# Picking apart a nanobody interface on a DUF2383 domain-containing protein

The target is a DUF2383 domain-containing protein from Hymenobacter roseosalivarius: MHCQPFPRAAVCYTGLTRPPLSDSFPLLLNAMATENNDGTASLQELLLFVNDRIEGYKKAVEESKDHEMQGYYKQLVSQSQQFANELNAYLRKQGEDPETGTTLKGKLYRGWTDAKALLTATDEKAILSSNVYGEEWALKAYQDALDDHHLPASIRPAVERQFHISEKTYKKLKKLEHST

The binder is a nanobody, numbered straight along the chain as shown: QVQLVESGGGSVQAGGSLRLSCAASGTDADTTIFGWFRQAPGKEREGVAALAPALGSAYYADSVKGRFTVSLDNAKNTVYLQMNSLKPEDTALYYCAAHDVLLGSKSGRGGFDYWGQGTQVTVSA

The structures and the binding outcomes below are all computed by structure prediction; nobody has measured any of them.

## Trial 1: L102F

L102 sits in the binder's CDR3 and rests against L104 and K107 of the target. The mutation swaps it for a larger, aromatic side chain.

For variant L102F, predicted affinity comes out at parity, so the template stays as it was. F102 touches the same two target residues. Both side chains are greasy, which probably lets one stand in for the other here.

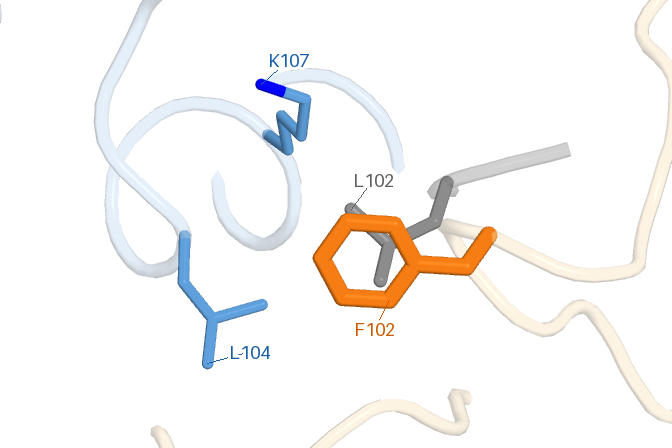
Close-up of L102F, with the old side chain in gray, the new one in orange and target residues L104 and K107 in blue. Here and below, any dashes link polar atoms that lie close in one sampled model; the text counts only contacts that most of the models share.

## Trial 2: G110R

G110, also in CDR3, has no side chain to offer. Its contribution is a backbone hydrogen bond to the target's D114. The mutation puts a long, positively charged side chain there.

Flag on G110R: a possible no-op for predicted affinity, and the template is unchanged. R110 forms a salt bridge with the target's E63 and lies against D114, but the backbone hydrogen bond is gone. One polar contact may simply be paying for the other.

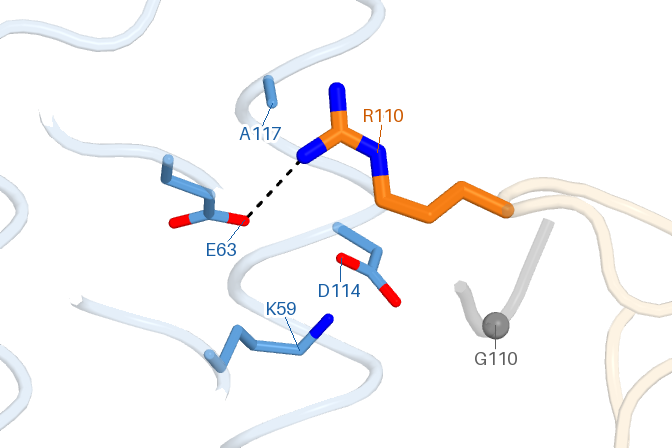
Close-up of G110R, with target residues K59, E63, D114 and A117.

## Trial 3: A52P

A52 is a small CDR2 residue sitting against the target's W112. Proline is only a little bigger, but its ring restricts the backbone.

Introduced into the binder, A52P gives a predicted affinity that is badly compromised, and the mutation is dropped. The model no longer settles on a trustworthy placement, so there are no new contacts to read. A likely reason is that the stiffer residue disturbs the loop that meets W112.

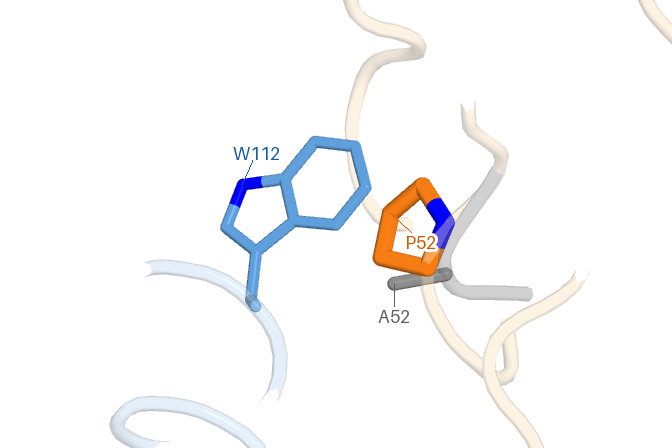
Close-up of A52P, the variant laid onto the earlier design's pose, with target residue W112.

## Trial 4: L55V, S57M, R109T

Three mutations go in together. In CDR2, L55 touches the target's L108 and W112, and S57 touches W112. In CDR3, R109 makes a salt bridge with the target's E62.

The predicted effect of the trio on binding is neutral, and none of it is carried forward. V55 keeps L108 but loses W112. M57 holds W112 and adds Y109. T109 loses the salt bridge and has only a faint contact with L118. The extra greasy contact from M57 may offset what the other two give up, but a combined trial can't show that.

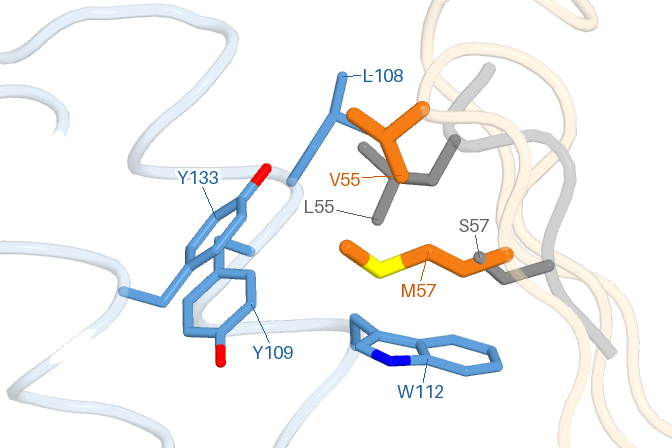
Close-up of L55V and S57M, with target residues L108, Y109, W112 and Y133.

## Trial 5: L51F

L51 is in CDR2 but only grazes the target's W112. Phenylalanine brings more bulk and an aromatic ring.

For variant L51F, the call is parity in predicted affinity, and the template stands. F51 grazes W112 just as lightly. A side chain with so little contact before and after probably has little say in binding.

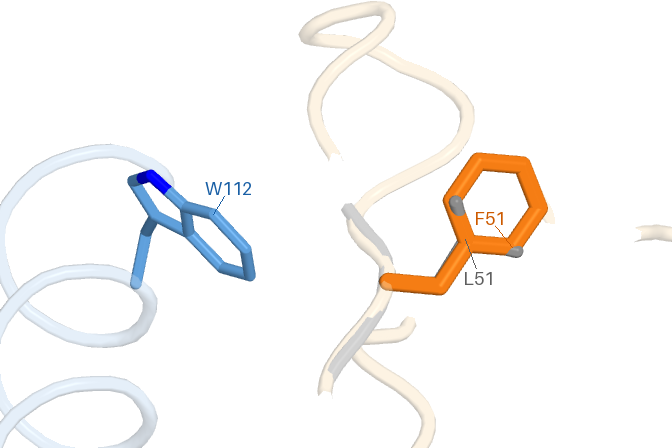
Close-up of L51F, with target residue W112.

## Trial 6: A50V, A58T, S107T

Another set of three. A50, in CDR2, touches W112 and L119 of the target. A58, also in CDR2, only brushes W112. S107, in CDR3, has no steady contact with the target.

Flag on A50V, A58T and S107T: a possible gain in predicted affinity, and a plain one. All three join the template. V50 keeps W112 and L119 and adds A115, while T58 and T107 touch no more than their predecessors did. The larger greasy side chain at 50 is the likeliest contributor, though this trial alone can't assign the credit.

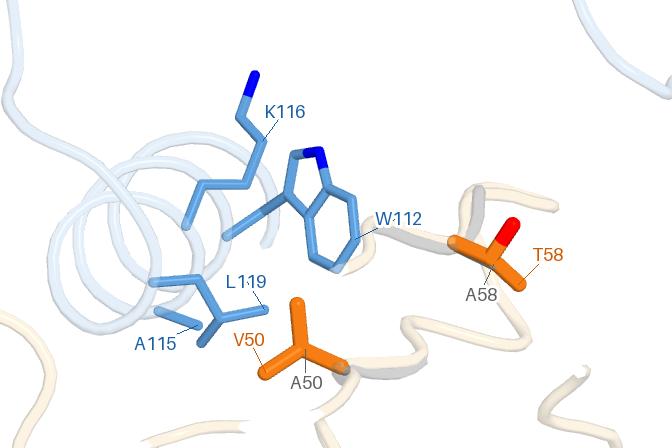
Close-up of A50V and A58T, the old binder laid onto the new pose, with target residues W112, A115, K116 and L119.

## Trial 7: V50A

This one isolates position 50. V50 now touches the target's W112, A115 and L119, and the mutation returns it to alanine while T58 and T107 stay in place.

Introduced into the template, V50A gives a predicted affinity that is heavily compromised, so V50 stays. A50 still reaches W112 and L119 but loses A115. The smaller side chain probably fills this greasy patch less well. T58 and T107 clearly don't hold the template's level without V50.

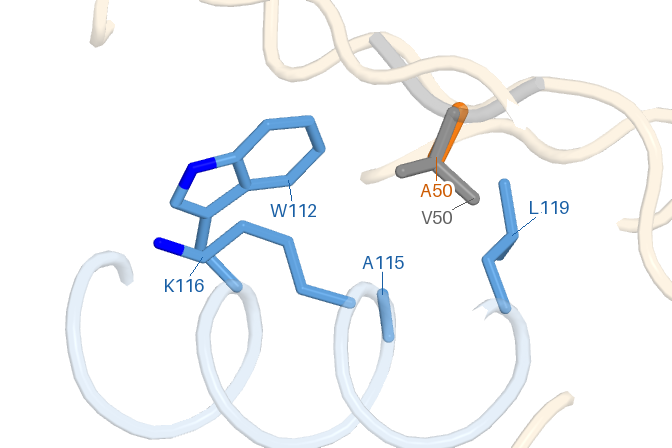
Close-up of V50A, with target residues W112, A115, K116 and L119.

## Trial 8: G110V

Back to CDR3. In the current template, G110 has only faint contact with the target's D114 and L118. Valine adds a compact greasy side chain.

The predicted effect of G110V on binding is neutral, and G110 remains. V110 sits more firmly against D114, but a greasy side chain has little to offer an acidic one, which may be why the added contact buys nothing.

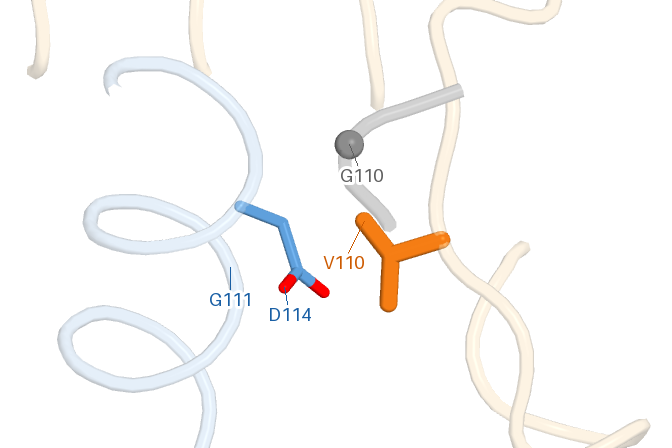
Close-up of G110V, the old binder laid onto the new pose, with target residues G111 and D114.

## Trial 9: L55F

L55 in CDR2 touches L108, Y109 and W112 of the target. The mutation trades it for an aromatic residue.

For variant L55F, predicted affinity is at parity, and the template keeps L55. F55 touches the same three residues. As at 102, one greasy side chain seems able to replace another.

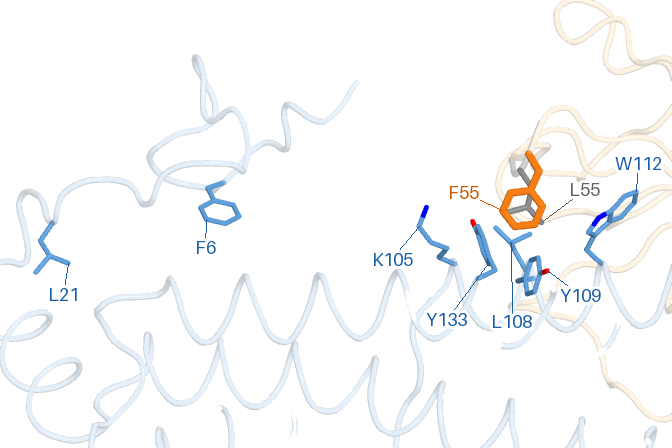
Close-up of L55F, with target residues F6, L21, K105, L108, Y109, W112 and Y133.

## Trial 10: V101L

V101 in CDR3 sits against the target's K107 and L108. Leucine is just as greasy and slightly larger.

Flag on V101L: a possible affinity loss, predicted to be large. V101 stays. L101 still touches K107 and L108, while nearby I33 picks up L108 and L102 lets go of K107. Those contacts don't explain so big a drop. The extra bulk may fit poorly, but that is a guess.

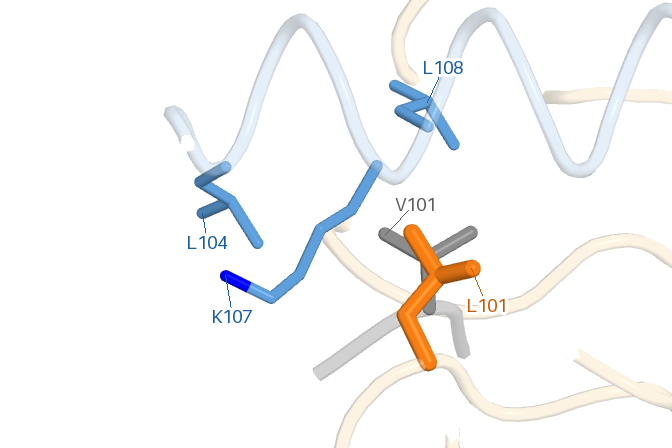
Close-up of V101L, with target residues L104, K107 and L108.

## Trial 11: T31W, T58V, V101T

Three at once again. T31, in CDR1, touches the target's L104. T58 in CDR2 just brushes W112. V101 touches K107 and L108, and threonine is close to valine in size but more polar.

Introduced together, these mutations give a predicted affinity that is conserved, and the template doesn't change. W31 reaches L104, K105 and L108, V58 still brushes W112, and T101 keeps K107 and L108. The whole pose shifts, and I33 and L102 change contacts exactly as they do with V101L. That neighboring change therefore needn't be costly in itself.

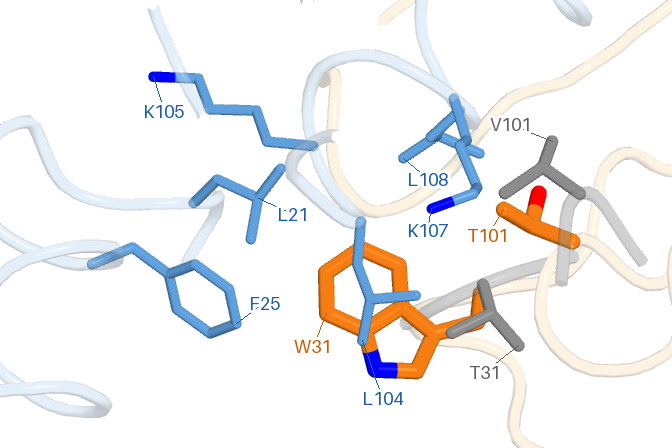
Close-up of V101T and T31W, the old binder laid onto the new pose, with target residues L21, F25, L104, K105, K107 and L108.

## Trial 12: T31I, A52D, Y59W

T31 touches the target's L104, and A52 touches W112. Y59, in CDR2, covers W112, K116, L119 and T120. The mutations bring in a greasy residue, an acidic one and a larger aromatic, respectively.

The predicted effect of the set on binding is strongly detrimental, and all three are discarded. No reliable placement emerges, so new contacts can't be described. A52D is a reasonable suspect, since it sets a charge against the greasy face of W112 at a position where proline also fails, but the blame can't be divided.

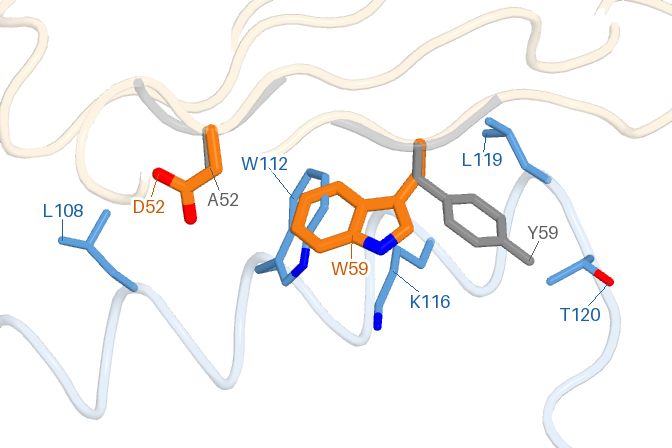
Close-up of Y59W and A52D, the variant laid onto the earlier design's pose, with target residues L108, W112, K116, L119 and T120.

## Trial 13: L102I

L102 touches the target's L104 and K107. Isoleucine has the same atoms in a different branching pattern.

For variant L102I, predicted affinity is at parity, so L102 stays. I102 touches both residues as before, which fits a like-for-like greasy swap.

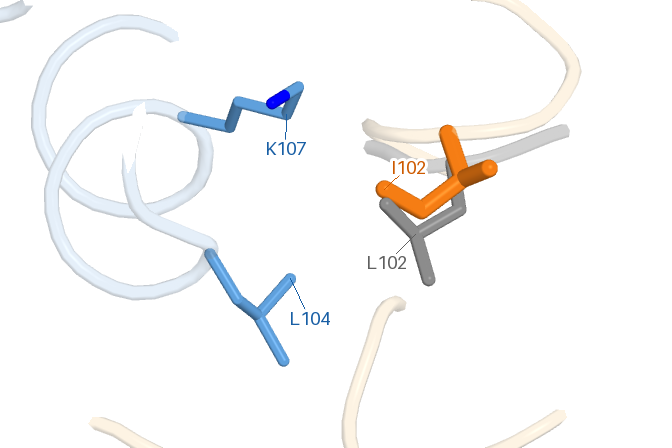
Close-up of L102I, with target residues L104 and K107.

## Trial 14: Y59T

Y59 touches W112, K116, L119 and T120 of the target. Threonine is much smaller and has no ring.

Flag on Y59T: a possible affinity gain, predicted to be plain. T59 enters the template. It keeps only K116, so the contact list doesn't explain the improvement. Perhaps the large aromatic was a poor fit and a small polar residue relieves it.

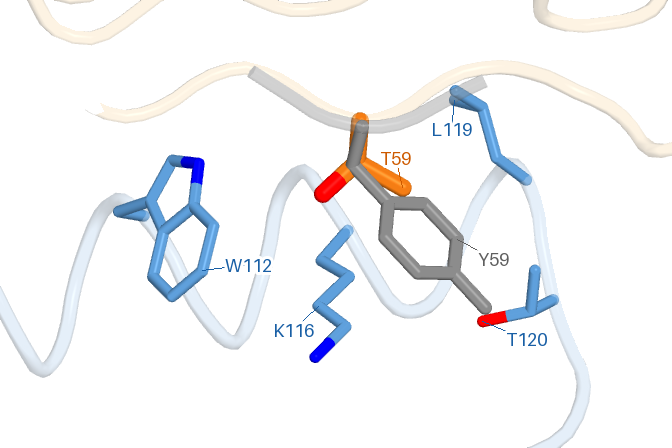
Close-up of Y59T, with target residues W112, K116, L119 and T120.

## Trial 15: L103R

L103 is in CDR3 but has no steady contact with the target. The mutation replaces a greasy side chain with a charged one.

Introduced into the binder, L103R gives a predicted affinity that is conserved, and the template keeps L103. R103 finds no steady partner on the target either, so the flat result is no surprise.

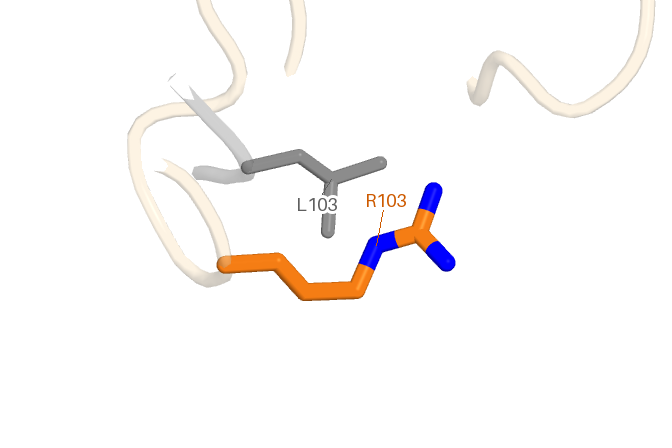
Close-up of L103R, where no target residue is close enough to be drawn.

## Trial 16: L102Q

L102 again, touching L104 and K107 of the target. This time the replacement is polar.

The predicted effect of L102Q on binding is neutral, and L102 remains. Q102 keeps L104 and loses K107. The position seems to tolerate polarity as well as changes in shape.

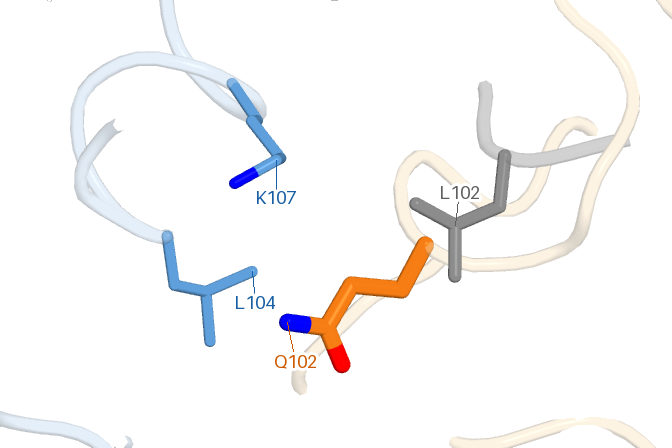
Close-up of L102Q, with target residues L104 and K107.

## Trial 17: S105D

S105 is a CDR3 residue with no steady contact with the target. Aspartate adds a negative charge.

For variant S105D, the call is a plain gain in predicted affinity, and D105 joins the template. D105 itself still touches nothing steadily. The new contacts are elsewhere in the binder: K106 forms a salt bridge with the target's E55 and a backbone hydrogen bond to T102, and A54 meets L108. The mutation may act indirectly, by resettling the loop.

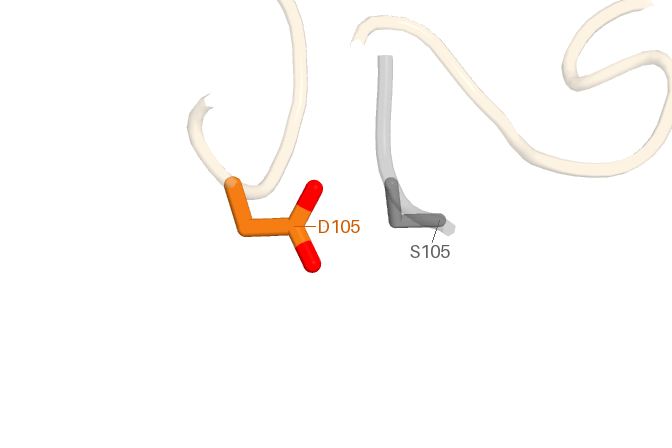
Close-up of S105D, the old binder laid onto the new pose, where no target residue is close enough to be drawn.

## The final design

The best design carries A50V, A58T, Y59T, S105D and S107T, and its predicted affinity is far better than the starting nanobody's: QVQLVESGGGSVQAGGSLRLSCAASGTDADTTIFGWFRQAPGKEREGVAVLAPALGSTTYADSVKGRFTVSLDNAKNTVYLQMNSLKPEDTALYYCAAHDVLLGDKTGRGGFDYWGQGTQVTVSA

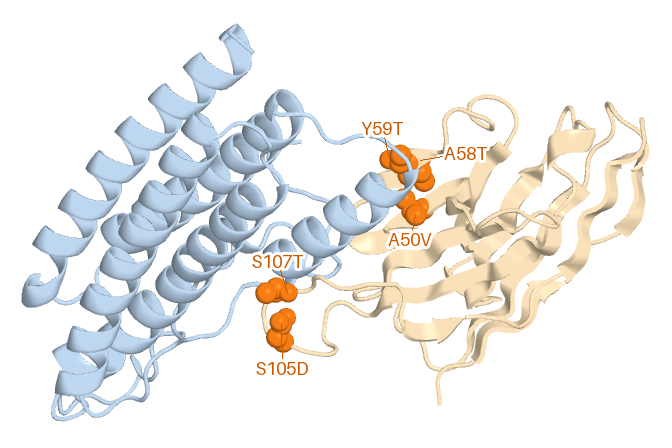
The whole final complex, target in pale blue and binder in pale orange, with the side chains that differ from the start as orange spheres.

## What this target wants from a binder

The target's W112 is the center of the CDR2 contact. The predictions favor valine at 50, where it also reaches A115 and L119; cutting it back to alanine is costly. Keep 52 small and uncharged: proline fails alone, and aspartate fails in a set. Position 55 accepts leucine or phenylalanine, and valine held up in a mixed trial. At 59, threonine beats tyrosine, and tryptophan appears only in a set that failed.

In CDR3, keep valine at 101 and avoid leucine. Threonine there was tolerated, but only in company. Position 102 is forgiving, and 110 accepts glycine, arginine or valine.

The target's acidic E55 and E62 suit basic partners, which the final design supplies with K106 and R109. The R109 bridge isn't proven essential, because a set that removed it broke even. Aspartate at 105 helps without touching the target, so loop residues outside the contact are worth testing. The shares owed to T58 and T107 remain unresolved.